A minibinder for an HK97 gp10 family phage protein

A phenylalanine stood out from a helix near the C-terminus of the target, an HK97 gp10 family phage protein from Deinococcus, its ring set among nonpolar side chains. The site also offered an open strand edge, available for backbone pairing with the 66-residue minibinder. Every statement about binding here was inferred from computed structures, and nothing was measured.

Target sequence: MIEFDMRALTDALVKLEGVCDETPQIAAQARAEALGHMIIGSEANIYQTPKGKYVRTGHYRQGLDARSRSTKNTATVTVRNDVDYAAAIEGGRDGLSFAMLQVMAMMRQNPHEPFTLGRSGVNWTIAGPIVIGAQVFAARRMQELFAEKVRAALR

Starting binder: KKLFYFYSLQIKEKKKGGKKKLYATVLVDFRASIIATLRSRAVDGDDEEDDILISKMAKKLSKLNR

The two are predicted to dock like this:
Amino acid sequence: MIEFDMRALTDALVKLEGVCDETPQIAAQARAEALGHMIIGSEANIYQTPKGKYVRTGHYRQGLDARSRSTKNTATVTVRNDVDYAAAIEGGRDGLSFAMLQVMAMMRQNPHEPFTLGRSGVNWTIAGPIVIGAQVFAARRMQELFAEKVRAALR
Amino acid sequence: KKLFYFYSLQIKEKKKGGKKKLYATVLVDFRASIIATLRSRAVDGDDEEDDILISKMAKKLSKLNR
């Protein structure tokens, strides 16, 4: 029945518009989880690896930050580290580009787990893609949260 | 049911006051994702009237969230 189909479609449109009103909550949750992801990633890439000749003070971890912003129809998460050596830790001395690391992070089976390429010892030879790992995780997490709300709204 | 997602990833190193800062930003556009999903269903549809209706829904969504 065409009339019945038009009402269901209109109802679905209204519900989908309502999901877009929840972008602040999606952004806020993804922000908080991305910060936790970076904290755990710093353990996997830095603090649970063998120490060098210097004392670890937690300086890298203290530089970790996550922010969110939303509009009516968008959610934005920014993850960062304010320490001046963050980029060196992220890419390592073997020179994997940030673009390559992003592709590697996107290809991972489970982005919820911290991204690590193994030991990042005192020489930082191996990349420690803590910020990139959290960036890709935040993307997937916001998509998951949105999909859950869309599915619930269209039941 | 498959959803198409519009999102962008940016990563950059900025110099502010002599200090380097590493930023990585992700933006997800939920409205564009809904519109893309609806258009994907229209392509899979077998009825021209359905395509016209889905296009009208996408336009209404665009106007309501401006």
């Amino acid at each position: 029945m065409i009339e019945f189909d038009m009402r269901a479609l209109t109802d679905a449109l209204v519900k989908l518009e309502g999901v877009c009103d929840e972008t602040p909550q999606i952004a806020a949750q993804a922000r908080a989880e991305a910060l936790g992801h970076m904290i755990i990633g710093s353990e996997a890439n830095i603090y649970q690896t063998p120490k060098g000749k210097y004392v670890r003070t937690g300086h890298y971890r203290q530089g970790l930050d996550a922010r969110s912003r939303s509009t009516k129809n968008t959610a934005t998460v920014t993850v960062r580290n304010d320490v001046d050596y963050a980029a060196a830790i992220e890419g390592g001395r073997d020179g994997l580009s940030f673009a390559m690391l992003q592709v590697m992070a996107m290809m991972r089976q489970n982005p919820h787990e911290p991204f690590t390429l193994g030991r990042s010892g005192v020489n930082w030879t191996i990349a420690g893609p803590i910020v990139i790992g959290a960036q890709v995780f935040a993307a997937r997490r916001m998509q998951e949260l949105f999909a859950e709300k869309v599915r619930a709204a269209l039941r | 049911k498959k959803l198409f997602y519009f999102y962008s990833l940016q990563i950059k190193e900025k110099k502010k006051g002599g200090k380097k800062k590493l930023y990585a930003t992700v933006l997800v556009d939920f409205r564009a994702s809904i519109i893309a999903t609806l258009r994907s269903r229209a392509v899979d549809g077998d009825d021209e009237e359905d395509d016209i209706l889905i296009s009208k829904m996408a336009k209404k969504l665009s106007k309501l969230n401006r």

That phenylalanine, F146, lay against F30 and I34 of the binder's first helix. The binder's second strand paired with target A75, V77, V79 and N81, while its N-terminal loop and first strand ran beside the target helix bearing Q135, Q143 and V150. Its second helix reached target L9 and L13.

The first candidate, K20I in the binder's second strand, left predicted affinity about the same. Lysine had only grazed target V83 and D84, and isoleucine was just as loosely placed beside D84 and A87. The starting sequence remained the best design so far, since only swaps that improved the prediction were carried forward.

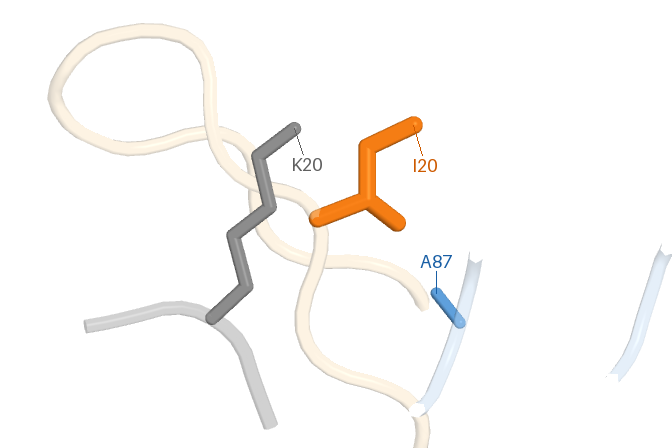
Binder swap K20I near target A87, with the old side chain in gray overlaid on the new pose, the new one in orange and the target in blue. The close-ups each come from a single predicted structure, whose polar contacts are dashed; only those that persist from model to model count as bonds in the text.

With L64Y in the binder's second helix, the modelled interaction was essentially unchanged. Tyrosine rested on target E17, which leucine had scarcely reached, and added a backbone hydrogen bond with N73, to no evident benefit.

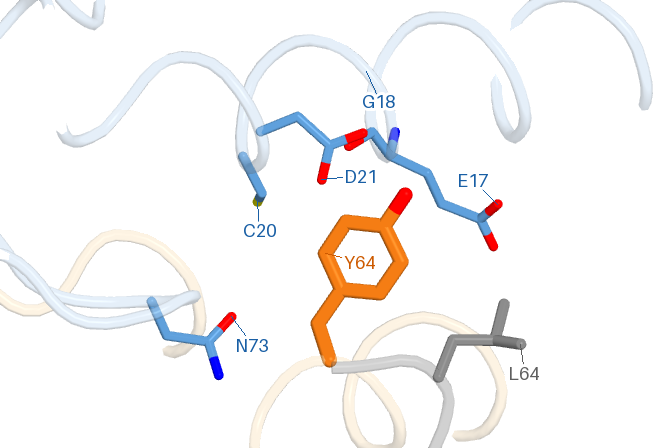
Binder swap L64Y with target E17, C20, D21 and N73.

L64K, at the same position, gave neither a better nor a poorer predicted binder. Lysine formed a salt bridge with target E17 but also approached the positive charge of target K72, so attraction and repulsion may have offset each other.

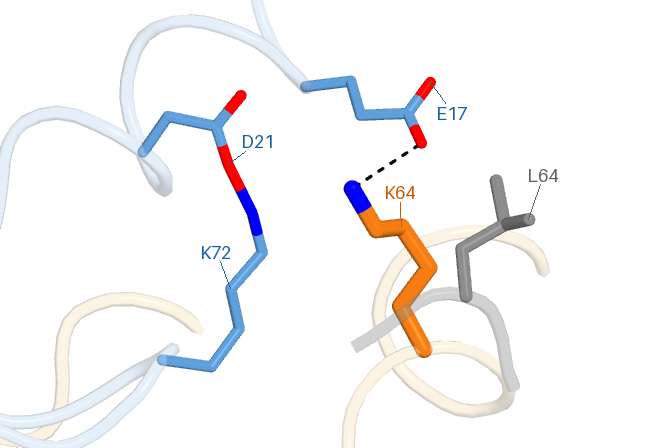
Binder swap L64K with target E17, D21 and K72.

Predicted affinity held steady after A24L in the second strand. Leucine kept alanine's backbone bond to target V79 and its contact with Q135, and extended to V131 and I132. Binder L22 and I11, respectively, lost those same partners, suggesting that the larger side chain mostly took over its neighbors' work.

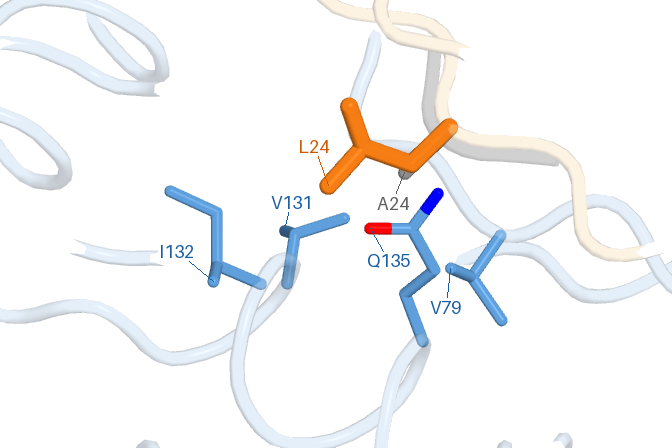
Binder swap A24L with target V79, V131, I132 and Q135.

The next candidate combined Y7G in the first strand with L27V in the second and was a comparable predicted binder. Glycine gave up tyrosine's contact with target Q143, while valine sat more snugly against T76 than leucine had. A loss and a gain may have cancelled, or neither may have mattered much.

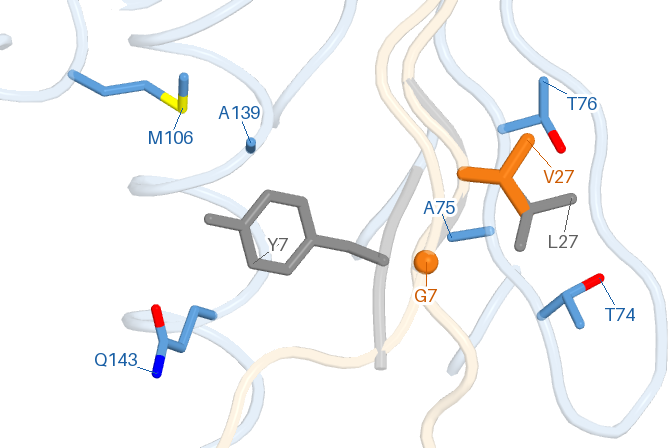
Binder swaps Y7G and L27V with target residues including T76, A139 and Q143.

Y5F, in the N-terminal loop, made the modelled interaction much stronger. Tyrosine had leaned on target Q143 and hydrogen-bonded to its backbone. Phenylalanine gave up that bond, stayed against Q143, and reached M142 and F146. Binder L3 also met F146, although binder Y7 and V26 lost some contacts. A hydroxyl is costly to bury unless its hydrogen bonds are satisfied, so removing it probably freed the ring to settle into the nonpolar patch. This candidate became the best design so far.

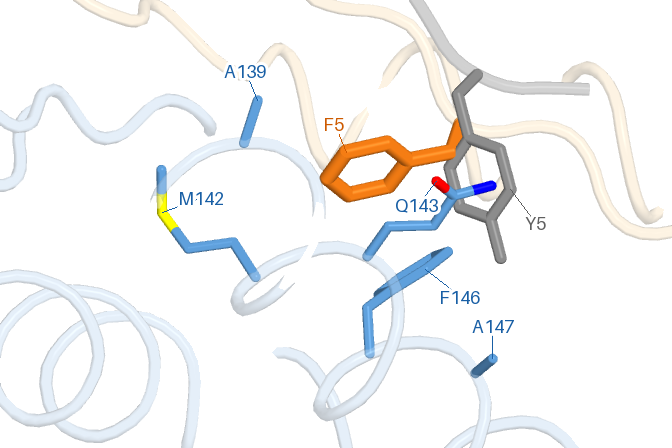
Binder swap Y5F with target A139, M142, Q143, F146 and A147.

K19Y, in the second strand, produced a poorer predicted binder and was dropped. Both side chains lay against target D84, so the contacts did not explain the decline. Losing a positive charge beside that aspartate was one possible cause.

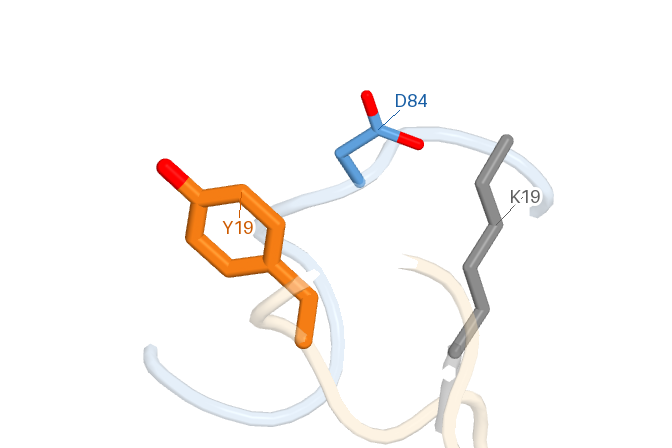
Binder swap K19Y beside target D84, with the old binder overlaid on the new pose.

Predicted affinity increased with L3I in the N-terminal loop. Isoleucine preserved leucine's contacts with target F146, A147 and V150 and added R151. The two side chains are the same size, so the earlier branch of isoleucine probably fitted this helix surface better. The swap joined Y5F in the best design so far.

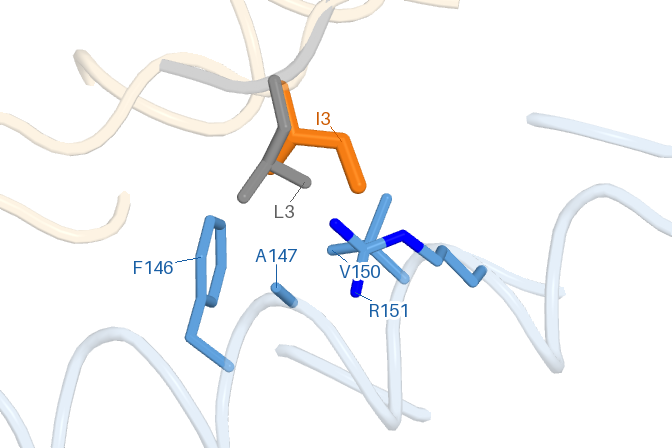
Binder swap L3I with target F146, A147, V150 and R151.

L38A, in the first helix, gave a better predicted binder and was also kept. Leucine had met target L16, whereas alanine lay against L13. Binder I34 gained target V19, while the second helix lost contacts with target L9 and E17. The smaller side chain may have let the first helix seat more closely.

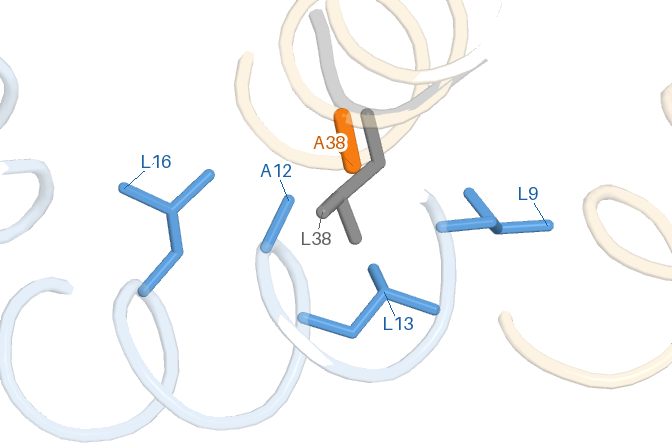
Binder swap L38A with target L9, A12, L13 and L16.

When R39L in the first helix was paired with D47L in the following loop, the modelled interaction got stronger. Arginine had only brushed target L9, but leucine nestled against both F4 and L9. Position 47 went from a faint contact with target I2 to no steady partner. Elsewhere, binder V43 gained target F4, and binder T37 gained L16. Replacing a charge beside nonpolar residues was a plausible explanation, but neither swap was tested alone. Both were carried forward.

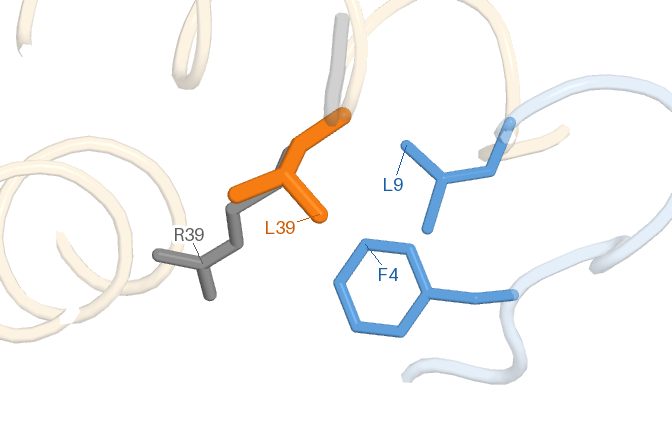
Binder swap R39L with target F4 and L9.

L53A, in the second helix, made little difference to predicted affinity. Alanine still reached target I2, which suggested that this contact did not need leucine's length.

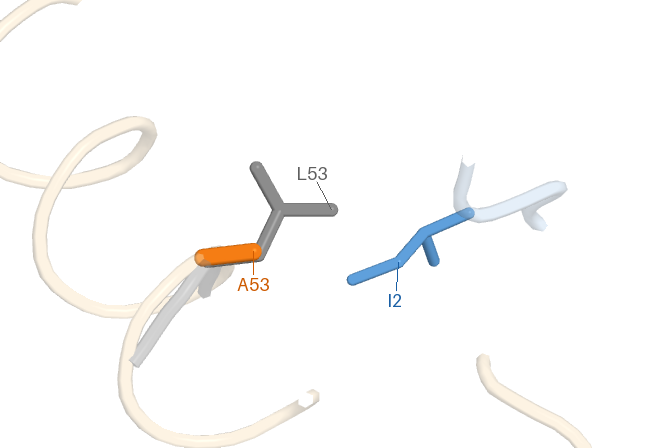
Binder swap L53A beside target I2.

The candidate carrying E13M in the first strand was about as good a predicted binder as the best design so far. Glutamate had rested against target F98, while methionine, although more hydrophobic, only skimmed F98 and A87.

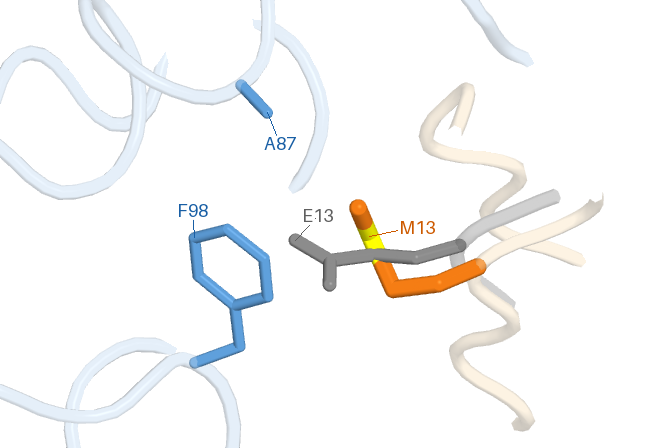
Binder swap E13M with target A87 and F98.

After R41Y in the first helix, the modelled interaction was about as strong as before. Tyrosine kept arginine's contact with target L154 but lost A12. A backbone hydrogen bond appeared between binder D44 and target E3, and the bond from binder K21 to the backbone of target D82 disappeared, perhaps an even trade.

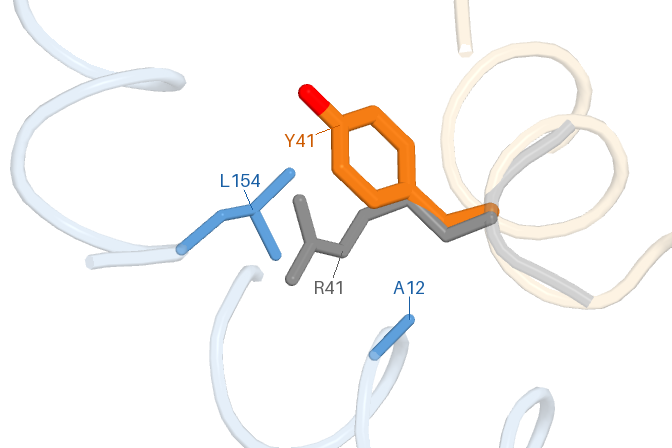
Binder swap R41Y with target A12 and L154.

I11T, in the first strand, hardly moved predicted affinity. Isoleucine had touched target F98, Q102 and I132, and the smaller, more polar threonine retained only F98. The contacts did not reveal why that loss was tolerated.

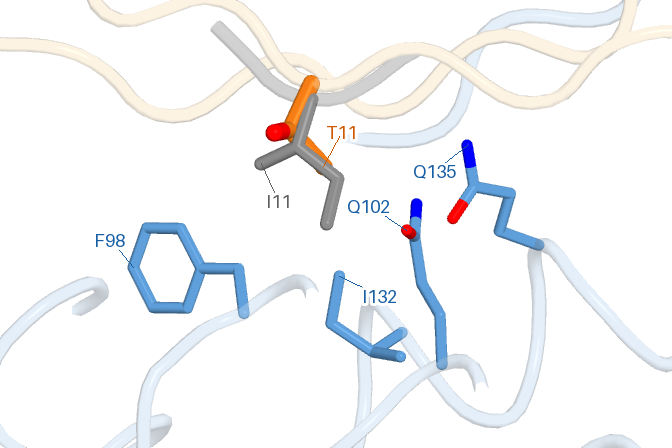
Binder swap I11T with target F98, Q102, I132 and Q135.

Together, I11L and R41L yielded a similar predicted binder. Leucine at position 11 held target F98 and Q102 and let go of I132, which binder L22 picked up in place of V131. Leucine at position 41 met target A12 and L154 just as arginine had, so much the same surface stayed covered.

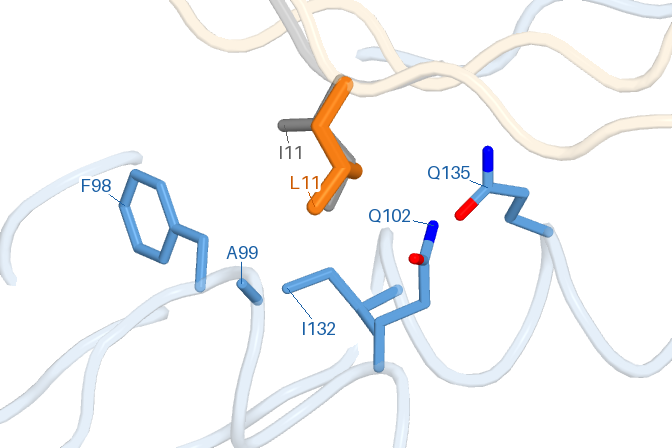
Binder swap I11L with target residues including F98, Q102 and I132.

The second-strand swaps A24N and T25L left the modelled interaction at about the same strength. Asparagine added a hydrogen bond to target Q135 and contacts with V79 and V131. Leucine lay against target T78 but could not keep threonine's hydrogen bond to it. The backbone bonds at both positions survived, which may explain the tolerance.

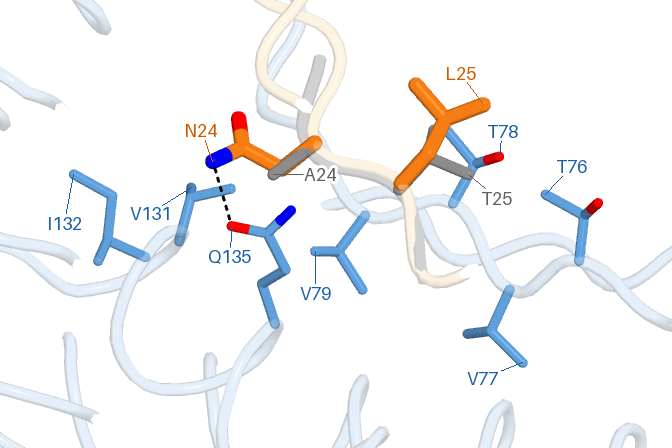
Binder swaps A24N and T25L with target residues including T78, V79, V131 and Q135.

No appreciable change in predicted affinity followed E13V. Valine touched target F98 as glutamate had. Taken with the methionine variant, this suggested that the charge at binder position 13 contributed little.

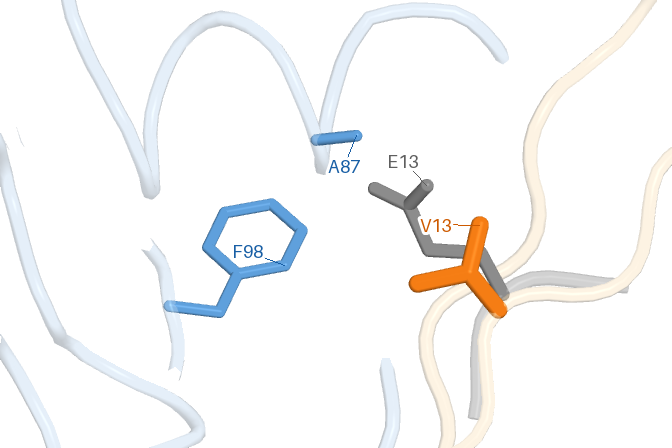
Binder swap E13V with target A87 and F98.

With L39W in the first helix, predicted affinity decreased, and leucine was retained. Tryptophan still met target F4 and L9, but binder V43 and M57 lost contact with F4, and binder L53 with target I2. The bulky ring probably crowded its neighbors away. Of arginine, leucine and tryptophan, the medium-sized nonpolar side chain appeared to suit this spot best.

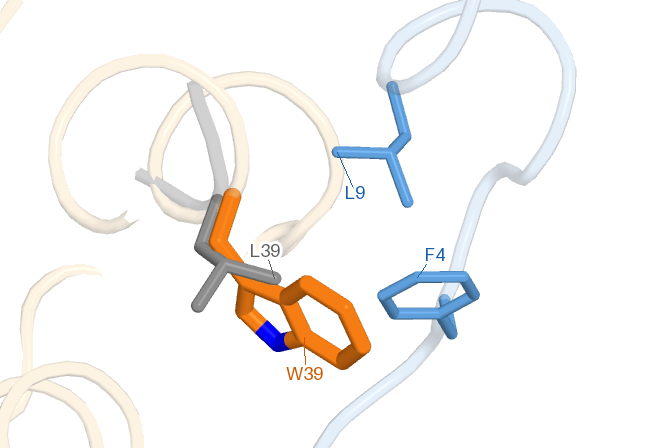
Binder swap L39W with target F4 and L9.

L27F, in the second strand, made the modelled interaction neither clearly stronger nor weaker. The ring kept leucine's contact with target T76 and extended to T74, but these small, partly polar residues may have offered it little surface to bury.

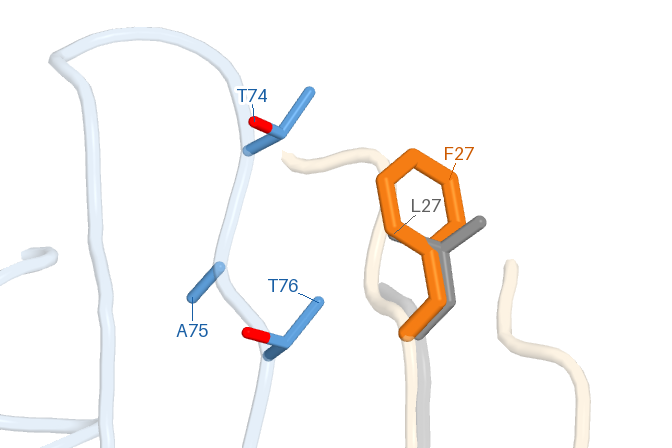
Binder swap L27F with target T74, A75 and T76.

The best design overall carried L3I, Y5F, L38A, R39L and D47L, and was a far better predicted binder than the start, with a confidently modelled interface.

Final binder: KKIFFFYSLQIKEKKKGGKKKLYATVLVDFRASIIATALSRAVDGDLEEDDILISKMAKKLSKLNR

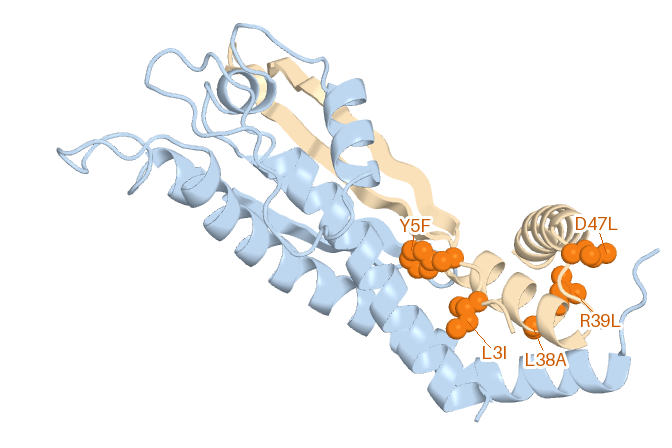
The final complex, with the target in pale blue, the binder in pale orange and the side chains that differ from the start as orange spheres.

The predictions favored a binder that paired with the target's strand edge and fitted nonpolar side chains to the nearby hydrophobic patches. Backbone bonds from binder positions 24, 26 and 28 held the strand pairing, and larger side chains at 24, 25 and 27 added no clear benefit. Around target F146, the preferred arrangement was phenylalanine rather than tyrosine at binder position 5 and isoleucine at 3, alongside the unchanged F30 and I34. Toward the target's N-terminus, it was a small residue at binder position 38, facing L13, and probably a medium-sized aliphatic one at 39, facing F4 and L9.

The substitutions to avoid, according to the predictions, were tryptophan at binder position 39 and tyrosine in place of the lysine at 19, beside target D84. Binder positions 11, 13, 20, 41, 53 and 64 tolerated the alternatives tried, and an added contact did not by itself mean higher predicted affinity.